# Mutational analysis of an antibody Fv against the FZ domain of secreted frizzled-related protein 3

The starting design is an antibody Fv with no well-defined position on its target, the FZ domain of human secreted frizzled-related protein 3. All structures and binding outcomes described here are computed predictions, not measurements.

Target sequence: AACEPVRIPLCKSLPWNMTKMPNHLHHSTQANAILAIEQFEGLLGTHCSPDLLFFLCAMYAPICTIDFQHEPIKPCKSVCERARQGCEPILIKYRHSWPENLACEELPVYDRGVCISP

Starting design: VH: EVQLVQSGAEVKKPGESLKISCKGSGYTFTDYNIGWVRQMPGKGLEWMGDIYPEYGLKTYSEKFKVQVTISADKSISTAYLQWSSLKASDTAMYYCARIELSSDDPVRAYFYYWGQGTLVTVSS VL: DIVMTQTPLSLSVTPGQPASISCRSSQSLLGYNGINYLHWYLQKPGQSPQLLIYKASSRASGVPDRFSGSGSGTDFTLKISRVEAEDVGVYYCSQMDVNSATFGQGTKVEIK

Here is the predicted structure of the unmutated complex.
Amino acid sequence: AACEPVRIPLCKSLPWNMTKMPNHLHHSTQANAILAIEQFEGLLGTHCSPDLLFFLCAMYAPICTIDFQHEPIKPCKSVCERARQGCEPILIKYRHSWPENLACEELPVYDRGVCISP
Amino acid sequence: EVQLVQSGAEVKKPGESLKISCKGSGYTFTDYNIGWVRQMPGKGLEWMGDIYPEYGLKTYSEKFKVQVTISADKSISTAYLQWSSLKASDTAMYYCARIELSSDDPVRAYFYYWGQGTLVTVSS
Amino acid sequence: DIVMTQTPLSLSVTPGQPASISCRSSQSLLGYNGINYLHWYLQKPGQSPQLLIYKASSRASGVPDRFSGSGSGTDFTLKISRVEAEDVGVYYCSQMDVNSATFGQGTKVEIK
Repeated sequence: AACEPVRIPLCKSLPWNMTKMPNHLHHSTQANAILAIEQFEGLLGTHCSPDLLFFLCAMYAPICTIDFQHEPIKPCKSVCERARQGCEPILIKYRHSWPENLACEELPVYDRGVCISP
Repeated sequence: EVQLVQSGAEVKKPGESLKISCKGSGYTFTDYNIGWVRQMPGKGLEWMGDIYPEYGLKTYSEKFKVQVTISADKSISTAYLQWSSLKASDTAMYYCARIELSSDDPVRAYFYYWGQGTLVTVSS
Repeated sequence: DIVMTQTPLSLSVTPGQPASISCRSSQSLLGYNGINYLHWYLQKPGQSPQLLIYKASSRASGVPDRFSGSGSGTDFTLKISRVEAEDVGVYYCSQMDVNSATFGQGTKVEIK
């Protein structure tokens, strides 16, 4: 698939403006990714972690470079862990859990592979 | 019927400790968060903090986080608001309220069921 | 914290006449889902607060239809189409998320 402009309003402040589908959550269209990421708007507004927005946008709208159609880069495990540490207690308090499809365990570690961090 | 019944009015002196209670009935106590709201005489409402009783997870207003302790005893369906050293400025009505979570947003809520209030008077 | 500002702070209303209360928030309360997370409470004299309107425009159970809420984003309005004696009290706008809840200063409604 070709790169397309990031259309997720939450992600307009990030340093990349091009993405491609499927994303790391397996959404085939950016329209489906937009619907899914919207559920986190309230959590983002709590400021539970300064890393949450970057992490979500890297998962839902991964950076796409025009030069090559490589497998999309994932966020680093450490970014996920900081976001989860700050935000998971808030989710539990409001009867939610950290989503399984955003689990940190399978994400790359910086010094052992290519991953993106802020 | 959901009811939140608070402990009775208190008259205290500065420097004394106090623990007031809010007992929930008519629902599964650990399924809902309980908030505390202060109303100073002739003034408006101020949220102090809240607790999820199942795991003791608390949030405090920045204004109140060093002034009070919020706790719960789920075995008796009771939430508590506690001062280690009262000040005259703590004179107020204190309400507990059950927090209703919004089904359409994971972090939004509102108060629906309120206790009757506990009047705390602190005077020399 | 999100600051909630009500105007006016006091109303004196002839029975049967309309009343209108404004609430302005320092940040948008409009969710991406199109829902405004702004709530109105009434505290009648000598009573605990009670929920009147939730999510900007939905009436709580048992609230008469003379009460209506409107607005979006940062500007909200509570209207009472015909004020009755039982409507006397202090009206508060409010928002709540997992981090904090904030209330407006309150608007005292009296019958003249």

Numbering is sequential along each chain. Binder residues are marked VH or VL, and unmarked residues belong to the target. Each step mutates the baseline, the best design so far, and is compared with it.

## Step 1: VL Y32H/N99H

Histidines replace a CDR-L1 tyrosine and a CDR-L3 asparagine, neither with assignable contacts. Predicted binding is essentially unchanged. The Fv still lacks a reliable placement, and the baseline stays.

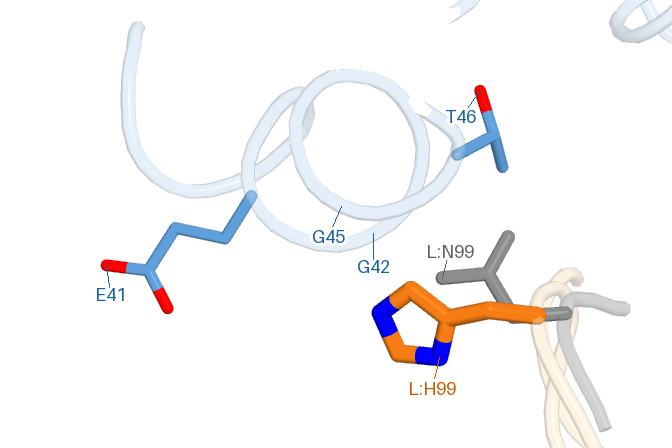
VL N99H near E41, G42 and T46, with the old binder overlaid on the new pose (old side chain gray, new orange, target blue). Only one of the repeated predictions is pictured each time, with dashes for its possible hydrogen bonds; a bond that most other predictions lack is treated as absent in the text.

## Step 2: VH R108W and VL M96I

A CDR-H3 arginine becomes aromatic and a CDR-L3 methionine becomes branched; their original partners are unknown. The variant underperforms in silico and is dropped. Its pose is too uncertain to suggest why.

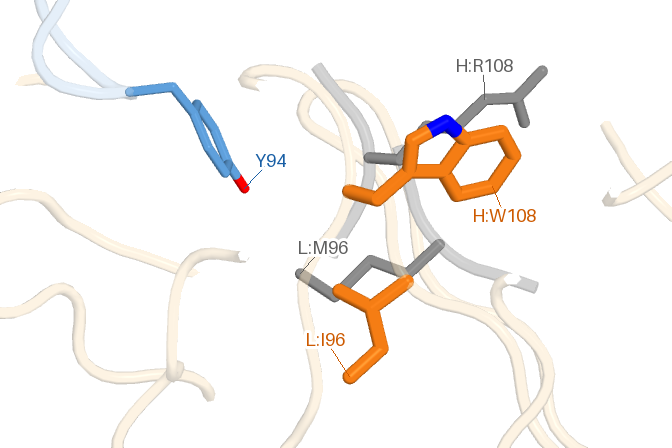
VH R108W and VL M96I, shown with Y94.

## Step 3: VH Y52Q/V107I

Glutamine replaces a CDR-H2 tyrosine and a CDR-H3 valine grows by one carbon, again without known contacts. Predicted binding is slightly weaker, and neither mutation is kept. The interface remains undefined.

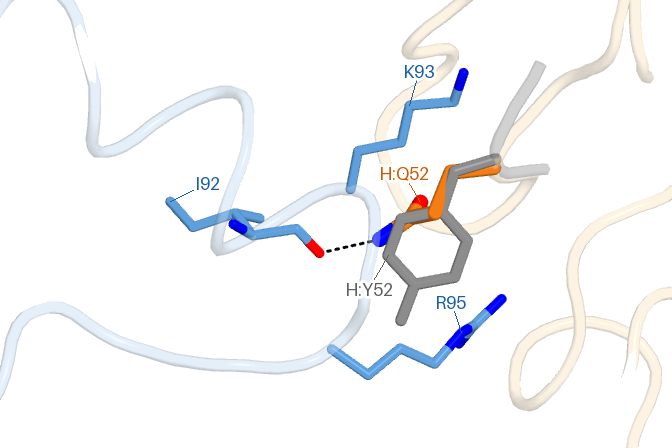
VH Y52Q beside I92, K93 and R95.

## Step 4: VH P106L/R108I

Branched hydrophobic residues replace a proline and an arginine in the still unplaced CDR-H3. This is a poorer predicted binder and is discarded, with no dependable contacts to interpret.

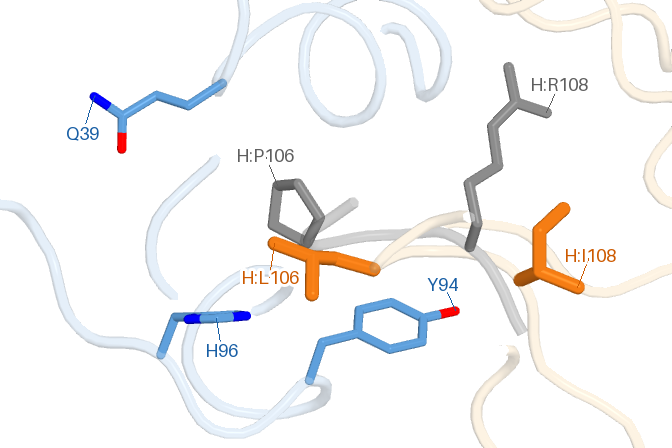
VH P106L/R108I, shown with Q39, Y94 and H96.

## Step 5: VH Y52N and VL V98A

Side chains without established partners shrink in CDR-H2 and CDR-L3. Predicted binding is greatly improved, and the variant becomes the baseline.

The Fv now adopts a defined pose. VH N52 rests against K93 and hydrogen-bonds to its backbone, while VL A98 lies against Y94. Smaller residues may let this helix end approach the loops, although the contributions of the two mutations cannot be separated.

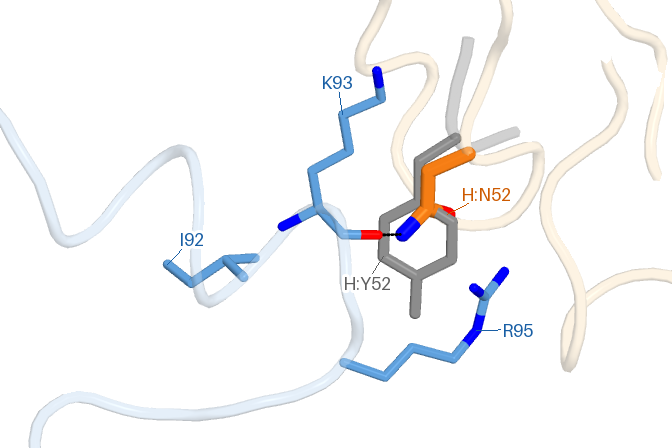
VH Y52N beside I92, K93 and R95.

## Step 6: VH D104Y/P106L/Y110R and VL D97N

VH P106 contacts H96, also through a backbone hydrogen bond, and VL D97 grazes Y94. VH D104 and VH Y110 have no persistent partner. Predicted binding is much weaker, and the set is rejected. The pose becomes uncertain, obscuring which mutation is responsible.

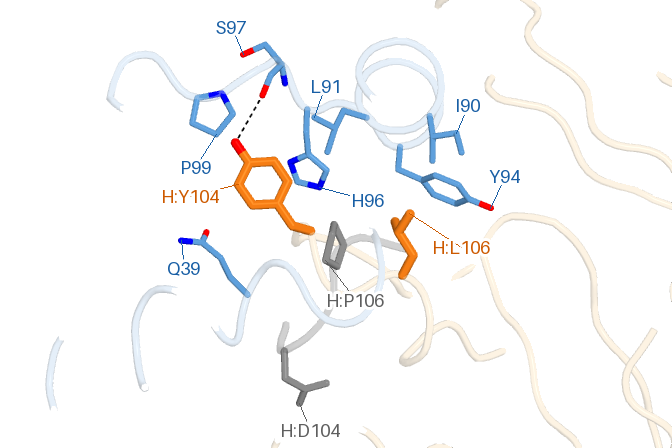
VH D104Y/P106L near Q39, L91, Y94 and H96, with the old binder overlaid on the new pose.

## Step 7: VH D31E/V107I and VL A98V/N99G

In the baseline, the VH D31 backbone bonds to R95, VH V107 covers G42 and L43, VL A98 meets Y94, and VL N99 bonds to the T46 backbone. The variant underperforms heavily in silico and is dropped. No clear pose survives; crowding by the larger aliphatic residues or loss of the asparagine could contribute.

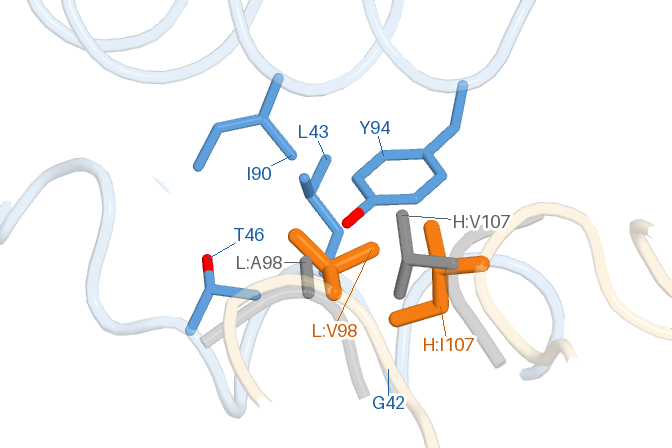
VL A98V and VH V107I among G42, L43, I90 and Y94.

## Step 8: VH K58T/D104Y/P106L and VL Y32S

VH K58 skims K93, VH D104 lacks a steady contact, and VH P106 sits against H96. VL Y32 spreads over P9, L10, E38 and E41. Predicted binding is stronger, and all four mutations are carried forward.

VH L106 nestles among Q39, F40, L91 and H96 and adds a main-chain hydrogen bond with Q39. Unlike proline, leucine offers a backbone NH and a projecting hydrophobic side chain, which plausibly suit this pocket. VL S32 trades broad packing for a hydrogen bond to E41, while VH T58 and VH Y104 remain peripheral. VH V107 also reaches Y94, and VH R108 meets G42. The gain belongs to the set as a whole.

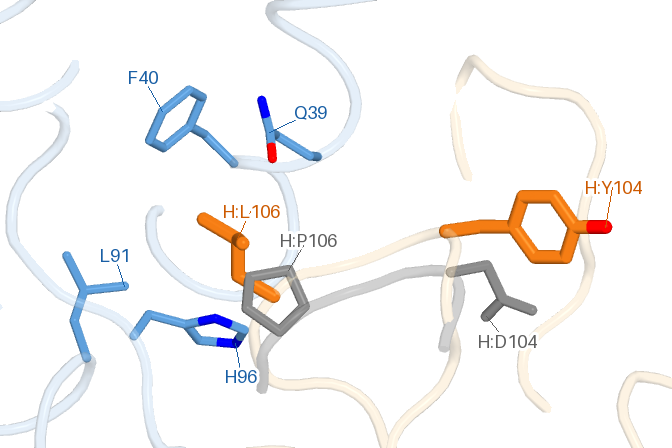
VH P106L/D104Y with Q39, F40, L91 and H96.

## Step 9: VH S102D and VL D97N

VH S102 has no stable target contact, and VL D97 only brushes Y94. The variant is a slightly better predicted binder and becomes the baseline.

VL N97 lies against G42 and hydrogen-bonds to its backbone, perhaps because an amide can donate where a carboxylate cannot. The VL A98 backbone gains a bond to Y94, while VH D102 stays unengaged. Of the step 6 mutations, only VH Y110R is absent from this baseline, making it a suspect in that loss.

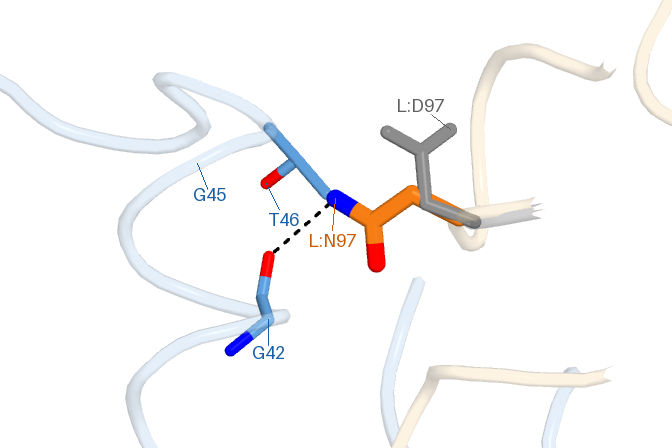
VL D97N near G42, G45 and T46.

## Step 10: VH D31W/R108N

VH D31 bonds to R95 through its backbone, and VH R108 leans on G42. Predicted binding is sharply reduced, so the baseline stands.

VH W31 keeps the backbone bond, but VH N108 scarcely reaches G42. The step 9 contacts of VL N97 and VL A98 disappear. New contacts at I92 and R95 apparently do not offset the loosening around G42.

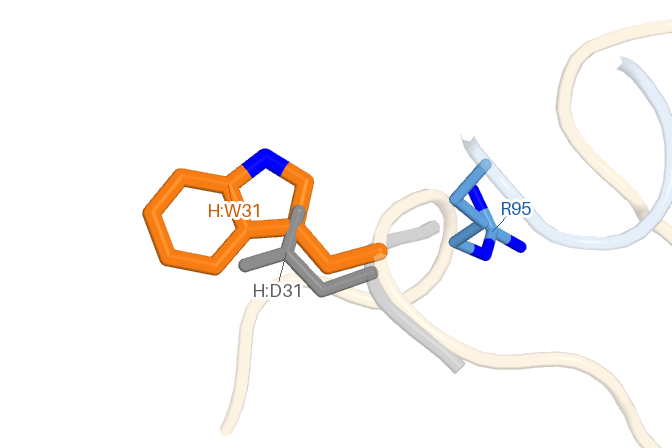
VH D31W beside R95.

## Step 11: VH V107I/Y110E and VL S32R/A98V

VH V107 spans G42, L43 and Y94, whereas VH Y110 has no lasting contact. VL S32 engages E38 and E41, and VL A98 engages Y94. The result is a far poorer predicted binder and is not retained.

VL R32 extends to P9 and L10, and VL V98 to I90, but VH I107 keeps only G42. The salt bridge from VH D50 to K93 and the hydrogen bond from VH N33 to R95 are lost. Added bulk may shift the interface off these polar anchors.

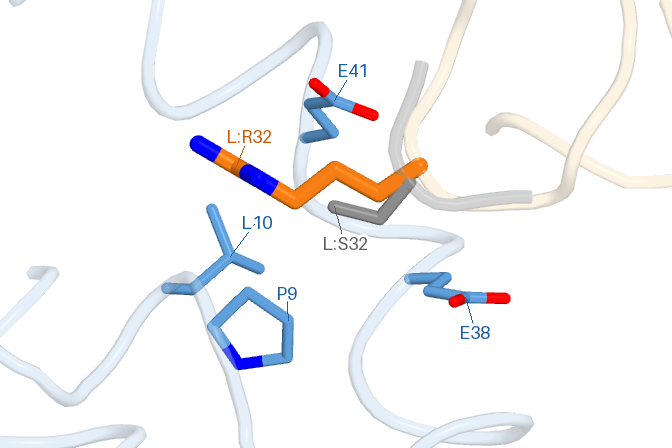
VL S32R with P9, L10, E38 and E41.

## Step 12: VH L106P and VL S32Y/N97S/N99D

VH L106 fills its pocket, VL S32 bonds to E41, and VL N97 and VL N99 bond to the G42 and T46 backbones. In silico, the variant underperforms by a wide margin and is discarded.

VH P106 retains only packing against L91 and H96. VL Y32 regains its broad footprint, but VL S97 and VL D99 lack the asparagines' hydrogen bonds. Reduced pairing with the target's main chain is a likely cause.

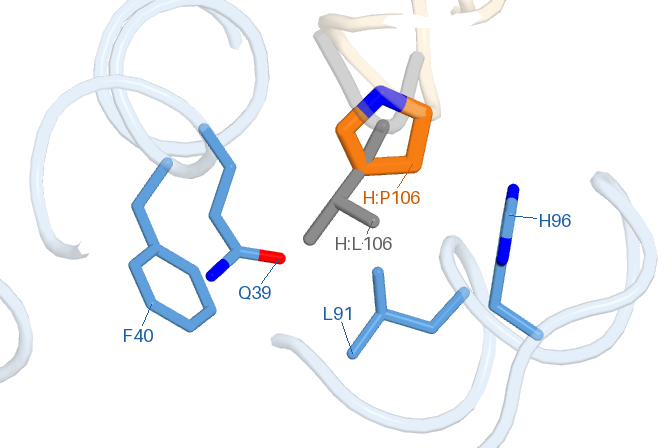
VH L106P with Q39, F40, L91 and H96.

## Step 13: VH N33W/T58E

VH N33 hydrogen-bonds to R95 and the K93 backbone, while VH T58 is marginal to K93. Predicted binding is far weaker, and both mutations are rejected.

VH W33 keeps the K93 bond and presses against K93 and Y94, but loses the R95 bond. VH N52 no longer packs against K93, and VH E58 remains marginal. The indole may be too large for this polar cluster.

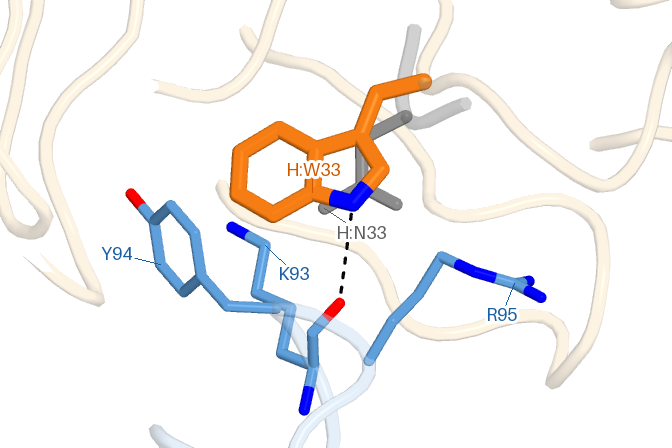
VH N33W beside K93, Y94 and R95.

## Step 14: VH Y55K/Y104E

These tyrosines make only glancing contact, with I92 and Q39 respectively. Predicted binding is about the same, leaving the baseline in place.

VH K55 and VH E104 are similarly peripheral, which may explain the tolerance for charge. Contacts shift elsewhere, including loss of the VH D50 salt bridge, so that bridge alone is unlikely to explain step 11.

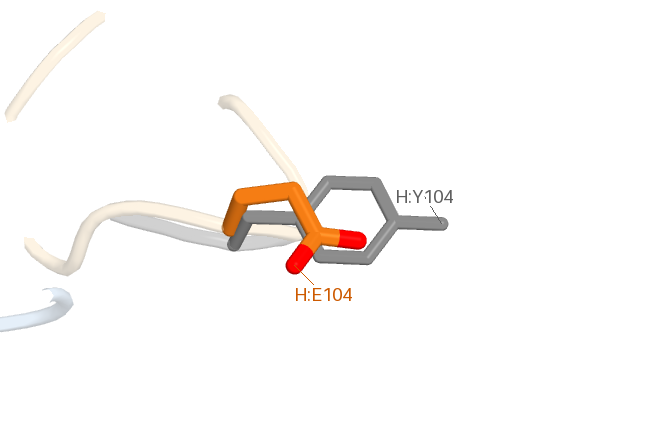
VH Y104E, with no target residue close enough to draw.

## Step 15: VH N52Q/V107I

VH N52 bonds to the K93 backbone, and VH V107 touches G42, L43 and Y94. Predicted binding is reduced, and the pair is dropped.

VH Q52 bonds to the I92 backbone instead, while VH I107 keeps the valine's partners. Hydrogen bonds from VH N33 to R95 and from VL N97 to G42 vanish, suggesting that extra bulk displaces neighboring loops.

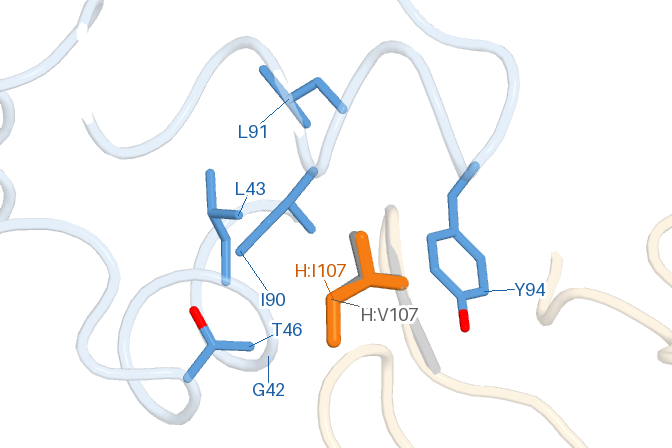
VH V107I among G42, L43, L91 and Y94.

## Step 16: VH D31E/N52Q

Both side chains lengthen by a methylene, at positions that contact R95 and K93 respectively. Predicted binding is effectively unchanged, and the baseline is kept.

VH E31 preserves the backbone bond to R95, and VH Q52 again bonds to I92. Glutamine thus appears tolerable, pointing to VH V107I as the likelier liability in step 15.

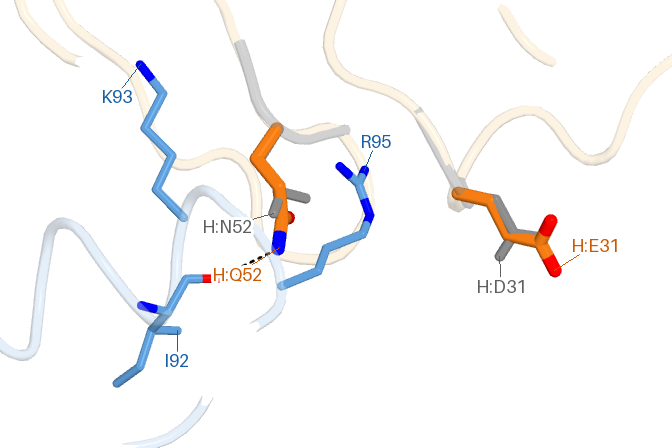
VH D31E/N52Q with I92, K93 and R95.

## Step 17: VH T58K/L106P and VL A98V/N99D

VH T58 grazes K93, VH L106 occupies the pocket by F40, VL A98 adjoins Y94, and VL N99 holds T46. Predicted binding is greatly reduced, and the set is rejected. The pose is no longer reliable, possibly because less pocket filling compounds crowding near Y94.

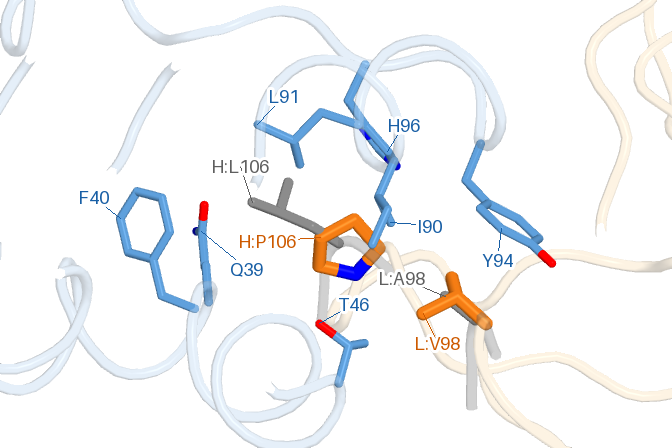
VH L106P and VL A98V with Q39, F40, I90, L91, Y94 and H96.

## The design carrying VH Y52N/K58T/S102D/D104Y/P106L and VL Y32S/D97N/V98A

The best design overall is the step 9 baseline. It far outperforms the starting Fv in silico and has a confidently modelled interface.

Final design: VH: EVQLVQSGAEVKKPGESLKISCKGSGYTFTDYNIGWVRQMPGKGLEWMGDINPEYGLTTYSEKFKVQVTISADKSISTAYLQWSSLKASDTAMYYCARIELDSYDLVRAYFYYWGQGTLVTVSS VL: DIVMTQTPLSLSVTPGQPASISCRSSQSLLGSNGINYLHWYLQKPGQSPQLLIYKASSRASGVPDRFSGSGSGTDFTLKISRVEAEDVGVYYCSQMNANSATFGQGTKVEIK

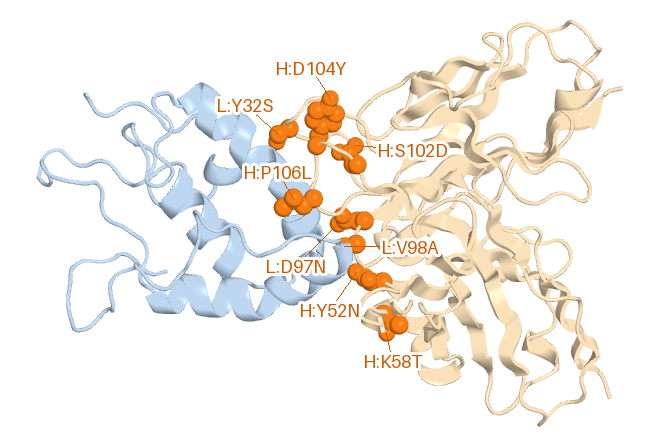
The final complex, with the target pale blue, the binder pale orange and side chains that differ from the start as orange spheres.

The predictions favor a binder that bridges the helical segments E38–T46 and I90–Y94 with closely sized hydrophobic residues: leucine at VH 106 against F40, L91 and H96, valine at VH 107 across G42, L43 and Y94, and alanine at VL 98 beside Y94.

Around this core, they favor compact polar side chains. Asparagines at VH 33, VH 52, VL 97 and VL 99 bond to the target backbone, and serine at VL 32 bonds to E41. VH D50 and VH E54, which are never varied, pair with K93 and R95. The peripheral VH 55 and VH 104 tolerate charge.

The predictions argue against enlarging VH 33, VH 107 or VL 98, restoring proline at VH 106, and replacing VH R108, VH Y110 or the CDR-L3 asparagines. Each caution is inferred from combined mutations.